Side-chain swaps in a minibinder against a Pedobacter DUF4288 protein

A binder at this site had to cover exposed hydrophobic side chains without stranding the polar groups among them, which lose their hydrogen bonds to water when buried. The target was a DUF4288 domain-containing protein from an unclassified Pedobacter, and the starting design was a helical minibinder of 91 residues. All structures were predicted, and every binding outcome was computed from them rather than measured.

Target sequence: MLTKSNMDDNYKYYRISHQILMTFKFNRSLLDLPSLCLDMHADYYRNQSGKLISYGHCINQQAICIVLQVECNMDFENIISNDPHLISGVLEIDVIVPFRSF

Starting design: SRIKMQITAHMLRNALNTNPLLRPFAKEALDILEDAMAKGEKGFGPELAKKLLDVIDKVEKEEPEVAKDEDFQELAGMIRHAIEQQEKENQ

Modelled complex:
Amino acid sequence: MLTKSNMDDNYKYYRISHQILMTFKFNRSLLDLPSLCLDMHADYYRNQSGKLISYGHCINQQAICIVLQVECNMDFENIISNDPHLISGVLEIDVIVPFRSF
Amino acid sequence: SRIKMQITAHMLRNALNTNPLLRPFAKEALDILEDAMAKGEKGFGPELAKKLLDVIDKVEKEEPEVAKDEDFQELAGMIRHAIEQQEKENQ
């Protein structure tokens, strides 16, 4: 879907609504506080205006998996850049897989 | 920021692996970005920004088939936005 803002005056920005699958891995020092950190981390994403499709931990791995609905990569970038667990280094980005829908 | 650089690198790597039209662009941009990260840069400083923008501008001028690709436009937009935000934060 294209809008006038995607073709704004002096910039070639292009916005496509899509989903992103993302995983985070734990800093090993967090193994002692996993449940409290997970609740706070999930709440951050739940507060992103309904963009969170799924949140969970990976089976048999110390990793978190999320699926987000985003309007563009810039929306995704802003949401992730403000994740307090990434900012603190408690979690680290592992995998990002954008999906496109038509 | 460090997180925005990491996100951008992941997105460029995805394009490199999945979009044959973007391979030369994604490879060049990713090499530039990963070199900066290996040197310990924590954001889109002026030198890194210029290198990335020069690559984007070259594609837009010389490769119209790539320039109109939806994945290219989204990546280029994301990179430009991150650079603009970093410049505002430095003021």

Two binder helices formed the starting interface. On helix 1, Ile3 and Ile7 lay against a target patch that included Phe76, Ile80, Leu86 and Ile87, while His10 and Met11 of the binder reached the target's strand residues around Ile96. Helix 5 ran past the target's Tyr14, Ile16 and Cys72 through Met74. Each variant was made from the best design so far and compared with it.

The first variant, E74R with H81F on helix 5, was predicted to impair binding severely. The binder's Glu74 had hydrogen-bonded to the backbone of target Asn73, and its His81 had rested on target Met74. The variant could not be placed reliably. Reversing the charge at 74 may have cost the backbone bond, but that effect was inseparable from the change at 81.

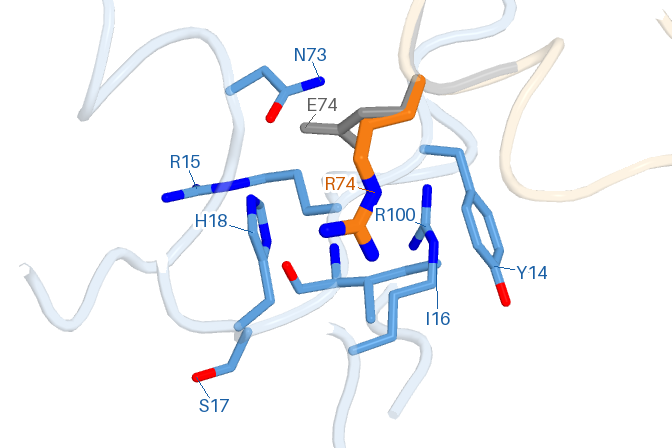
E74R overlaid on the earlier pose, with the old side chain in gray, the new one in orange and target residues, including Ile16 and Asn73, in blue. Each close-up shows one of several predicted models, with close polar atoms joined by dashes; the description keeps to bonds found in a majority of the models.

With H10N and M78K, computed binding went down sharply. Binder His10 had covered target Ile93 and Ile96, and binder Met78, on helix 5, had leaned on target Asn73. No dependable pose emerged, so lost coverage of the isoleucines and a partly buried lysine charge were only possible explanations.

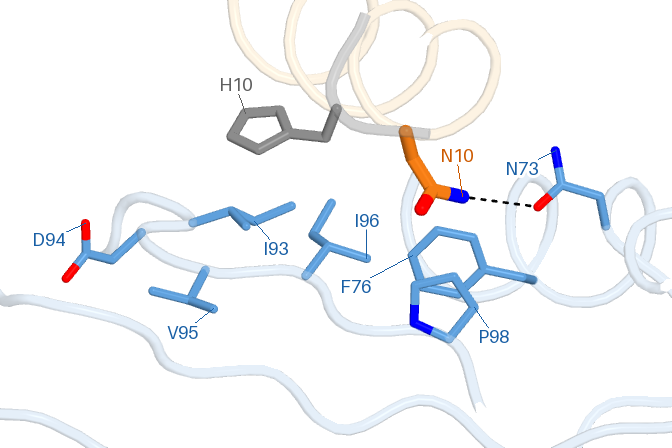
H10N near the target's Ile93, Asp94 and Ile96.

Pairing R2L on helix 1 with E84I on helix 5 left predicted binding about level. Leucine could not replace the hydrogen bond from binder Arg2 to the backbone of target Leu86. The new Ile84 met target Met7, whereas the glutamate had only grazed target Tyr11. The loss and gain may have offset each other, and neither swap was kept.

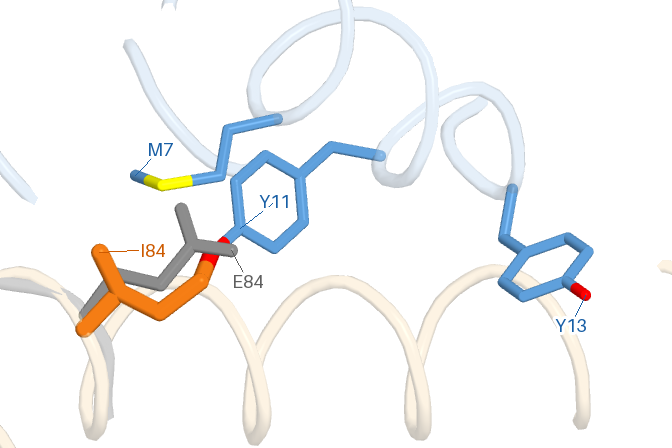
E84I beside the target's Met7, Tyr11 and Tyr13.

The combination of K4L, T8S and E84D made no appreciable difference in the prediction. On helix 1, Leu4 touched target Glu77 and Ser81 just as the lysine had. The shorter Ser8 and Asp84 gave up only marginal contacts with target Glu77 and Tyr11, respectively. The starting design stayed.

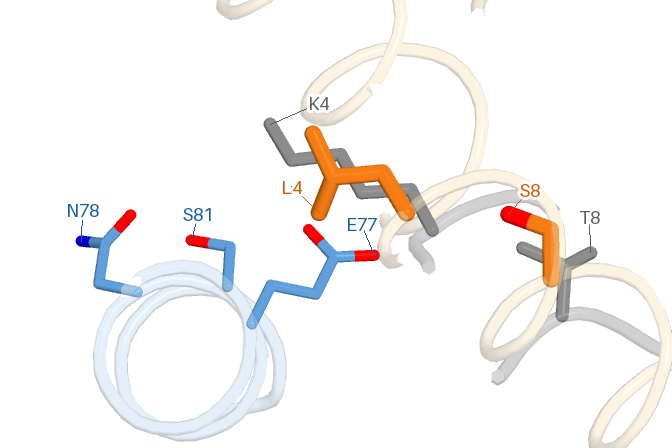
K4L and T8S facing the target's Glu77, Asn78 and Ser81.

H10W together with M78L came out far behind in the prediction. These swaps put a bulky ring where histidine had met target Ile93 and Ile96, and a branched chain where flexible methionine had met target Asn73. A poor steric fit was plausible, but there was no trustworthy pose to confirm it.

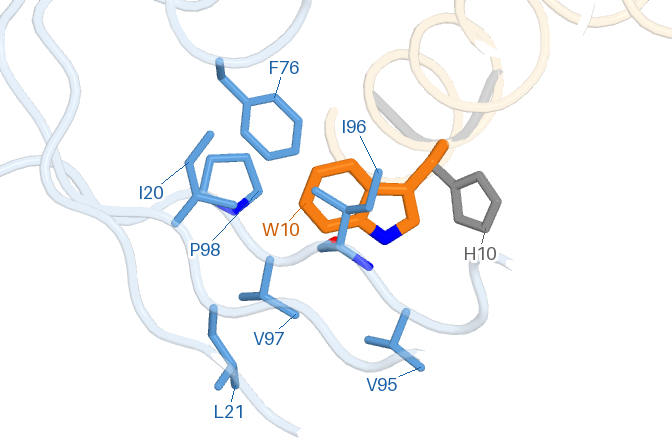
H10W superimposed on the earlier pose, near the target's Phe76, Ile96 and Pro98.

The M11K and E70N variant was computed to be strongly unfavorable. Binder Met11 had sat against target Ile96 and Pro98, and binder Glu70, on helix 5, against target Ile16. The variant's placement was uncertain. A charged lysine seemed ill suited to that nonpolar strand surface, although E70N could also have contributed.

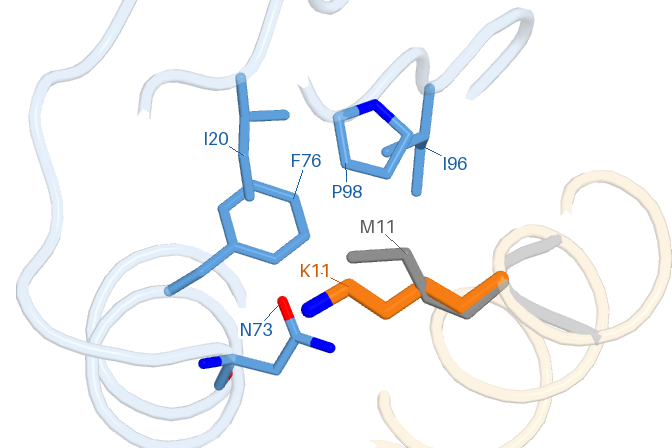
M11K laid onto the earlier pose, with the target's Phe76, Ile96 and Pro98.

D71Y and L75F, both on helix 5, were predicted to improve binding. Binder Asp71 had scarcely reached target Arg100, whereas the longer tyrosine hydrogen-bonded to it. Neither leucine nor phenylalanine at 75 held a steady target contact, so any effect there was probably indirect. Binder Met11 also traded target Pro98 for Asn73. Both swaps were carried forward, their separate contributions unknown.

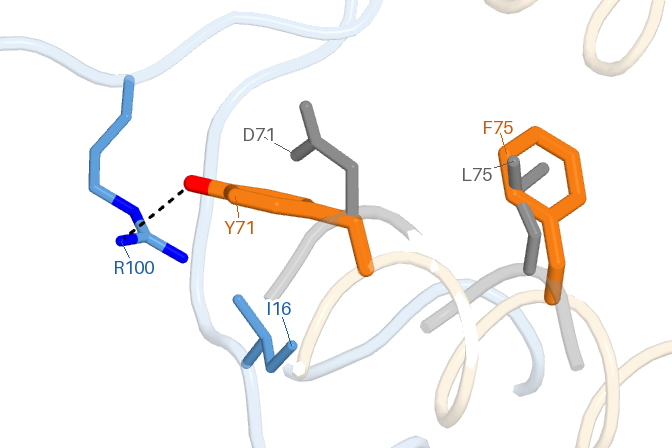
D71Y and L75F with the target's Ile16 and Arg100.

E74F with R80I, again on helix 5, was predicted to diminish binding greatly. Phe74 touched target His18, Asn73 and Pro98 and bonded to Asn73 through its own backbone, but lacked the glutamate's contacts with target Ile16 and Cys72. Binder Ile80 reached target Met7 and Tyr13, where arginine had held no steady contact. The pose shifted, drawing binder Ile7 off target Glu77 and binder Glu70 off target Ile16. The added contacts apparently did not repay that disruption.

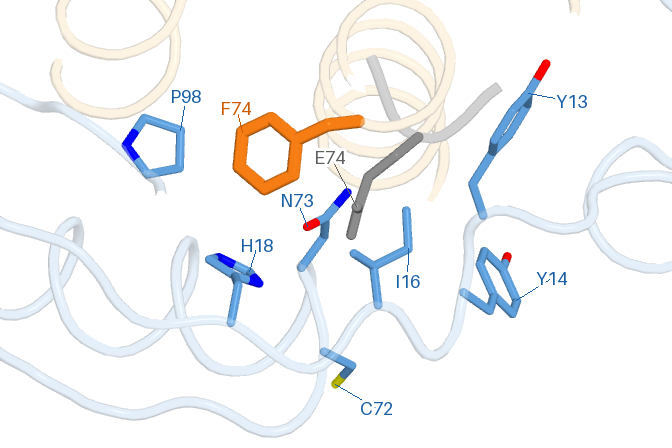
E74F among the target's Ile16, His18, Asn73 and Pro98.

Computed binding went up with T8Y, H10Q and E74D. Tyr8 lay against target Glu77 and hydrogen-bonded to it, where threonine had hardly reached. Gln10 still covered target Ile93 and Ile96 and touched Asp94, though it lost histidine's bond to that residue's backbone. Binder Asp74 kept the bond to the backbone of target Asn73 and added bonds to the Asn73 side chain and the backbone of target Ile16, suggesting that a shorter acid fitted these polar groups well. Binder Lys4 also gained a salt bridge to target Glu77. All three swaps entered the best design so far.

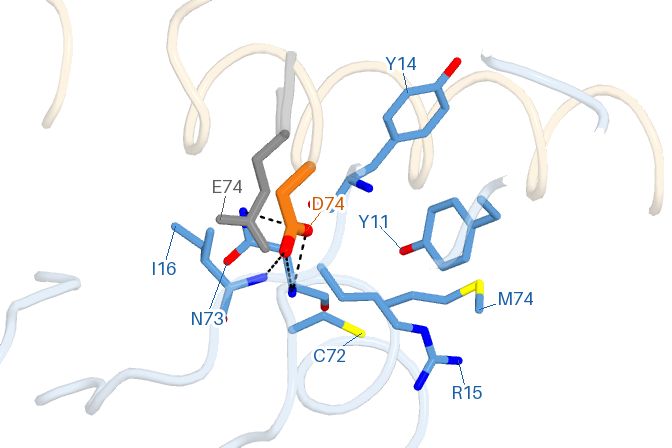
E74D among the target's Tyr14, Ile16, Cys72 and Asn73.

H81V alone was predicted to boost binding. Valine kept histidine's contact with target Met74 and added target Tyr11, while on helix 1 the binder's Asn14 settled against target Ile96 and Val97. A compact nonpolar side chain probably suited the methionine and aromatic ring better than a polar imidazole did. Val81 was retained.

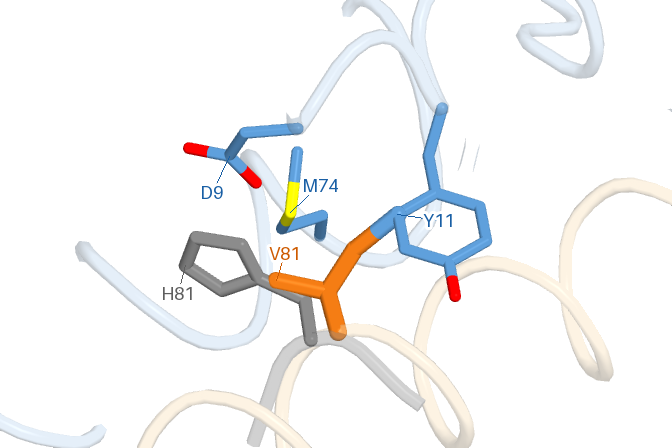
H81V near the target's Asp9, Tyr11 and Met74.

The variant carrying R2V, I3M and E70R fell far behind in the prediction. It adopted a different pose, in which Val2 lacked the bond to target Leu86 and Met3 merely brushed target Asn82, away from the hydrophobic patch that isoleucine had covered. Binder Arg70 lay against target Cys37 and formed a salt bridge with target Asp39, instead of meeting Ile16. The new ion pair seemed a poor exchange for the original anchoring.

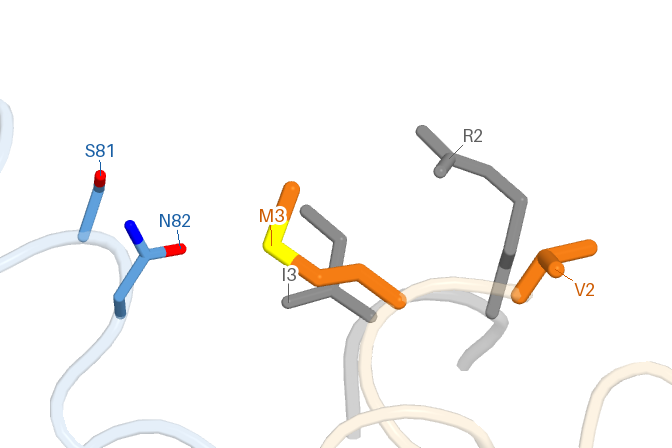
I3M and R2V near the target's Ser81 and Asn82, with the old binder laid onto the new pose.

With E60M, D74E and R80E, computed binding dropped steeply. Position 60, on helix 3, had no steady target contact before or after. Binder Glu74 kept some of aspartate's hydrogen bonds but lost the one to the backbone of target Asn73, along with contacts to target Tyr14, Arg15 and Cys72. Binder Glu80 gained a salt bridge to target Lys12, while binder Asn14 left the target strand. This was consistent with a preference for the shorter acid at 74, without isolating it.

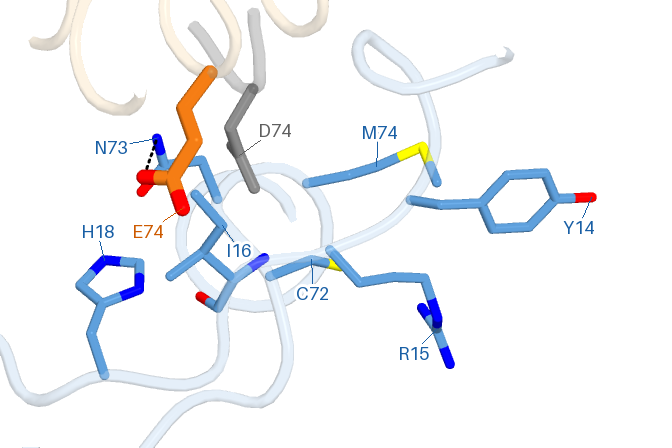
D74E beside the target's Tyr14, Arg15, Ile16 and Asn73.

R2L, K4W and A67Q together were computed to be highly unfavorable. The swaps removed the side chains that bonded to the backbone of target Leu86 and paired with target Glu77; binder Ala67, on helix 4, had made no lasting contact. No reliable pose was found. Leucine at either 2 or 4 had been tolerated in earlier variants, which cast suspicion on the bulky tryptophan or Gln67, though the Lys4 salt bridge had formed only since then.

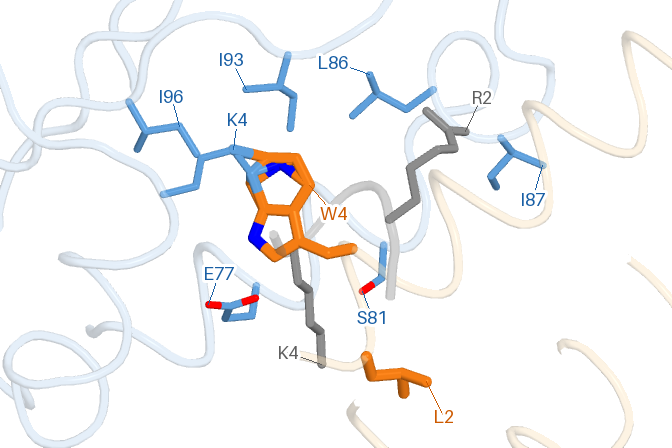
K4W and R2L with the target's Glu77, Ser81, Leu86 and Ile87.

Q6F, on helix 1, was predicted to impair binding. The ring rested on target Ile93, which glutamine had only skimmed, and some contacts formed elsewhere. However, the binder's Arg2, Ile3 and Ile7 lost their respective contacts with target Leu86, Ile80 and Phe76. Accommodating the ring may have pried its neighbors off their patch.

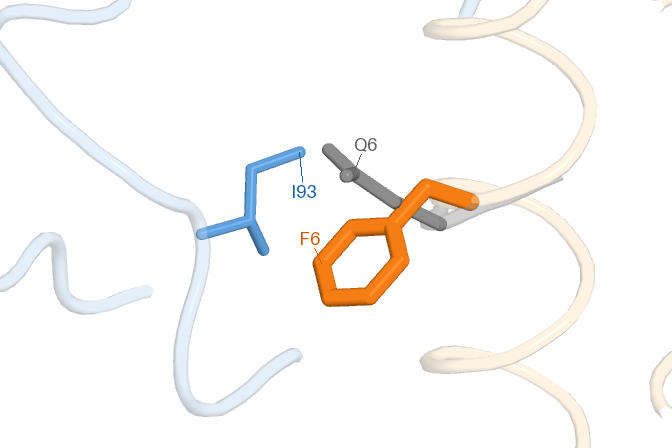
Q6F next to the target's Ile93.

A67G combined with F75I came out far behind in the prediction. Binder Phe75 had just grazed target Asn73, and neither new residue held a target contact, so direct contacts did not explain the result. The pose shifted, and the binder's Lys4 and Ile7 lost packing against target Glu77. Glycine may have loosened helix 4, or losing the ring may have altered the binder's internal packing.

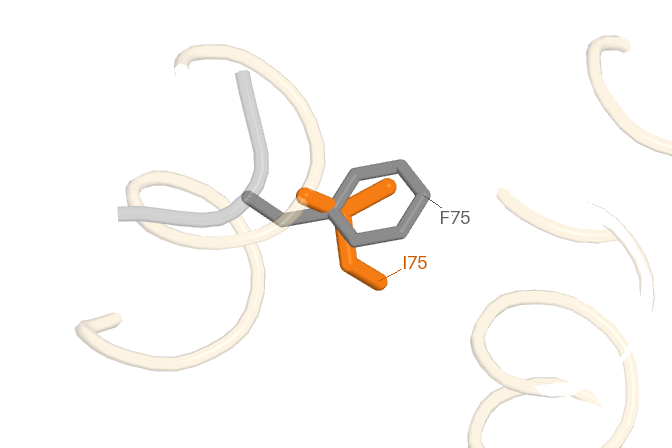
F75I with the old binder laid onto the new pose and no target residue close enough to draw.

I7L, Y71F and R80M were predicted to diminish binding substantially. In a shifted pose, binder Leu7 kept target Phe76 and Glu77 but exchanged Ile80 for Ile93. Binder Tyr71 had by then been resting on target Asn73 and Pro98, and phenylalanine, lacking the hydroxyl, held neither. Met80 made no steady target contact. The binder also lost the Lys4 salt bridge and the contacts of its Met11 with target Asn73 and Ile96. No single swap could be blamed.

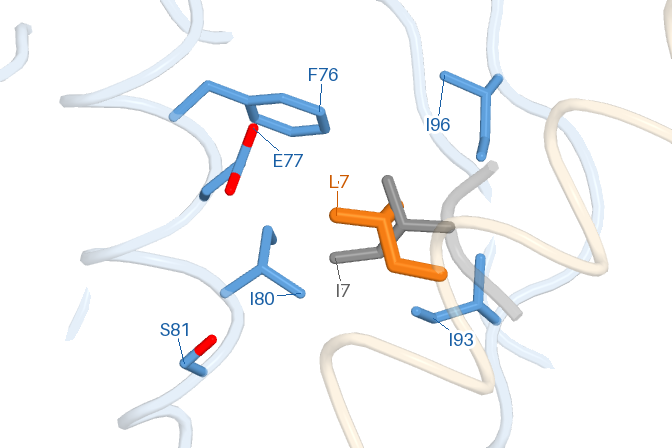
I7L among the target's Phe76, Glu77, Ile80 and Ile93.

The best design overall carried T8Y, H10Q, D71Y, E74D, L75F and H81V. It came out far ahead of the start in the prediction, with a confidently modelled interface.

Final design: SRIKMQIYAQMLRNALNTNPLLRPFAKEALDILEDAMAKGEKGFGPELAKKLLDVIDKVEKEEPEVAKDEYFQDFAGMIRVAIEQQEKENQ

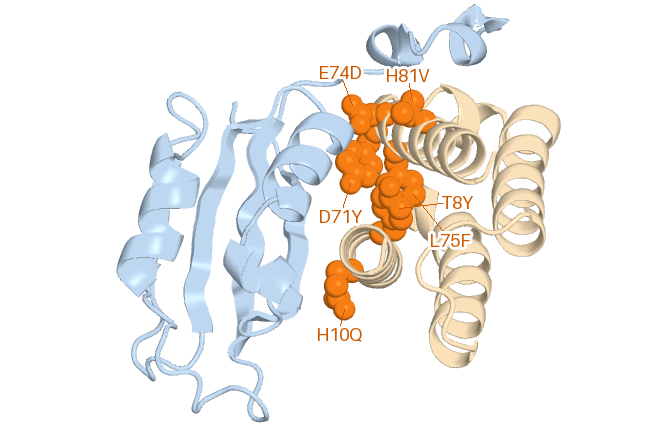
The whole final complex, with the target in pale blue, the binder in pale orange and the side chains that differ from the start as orange spheres.

On binder helix 1, the predictions favored isoleucines at 3 and 7 over the target patch of Phe76, Ile80, Leu86 and Ile87, with Gln10, Met11 and Asn14 around target Ile96. The binder's Lys4 and Tyr8 supplied a positive charge and a hydrogen-bond donor for target Glu77. On helix 5, they favored a short acid at 74 to bond with target Ile16 and Asn73, tyrosine at 71 near target Pro98, and a small hydrophobic residue at 81 against target Tyr11 and Met74, with the binder's Phe75 and Met78 left in place. Of the gains, only valine at 81 was established by a lone swap.

The predictions disfavored phenylalanine at binder position 6. With less certainty, because the swaps came in groups, they argued against large rings at 4, 10 and 74, positive charges at 11, 70, 74 and 78, and glycine at 67. Extra contacts were generally not computed to help when they came at the expense of the existing fit of the two helices.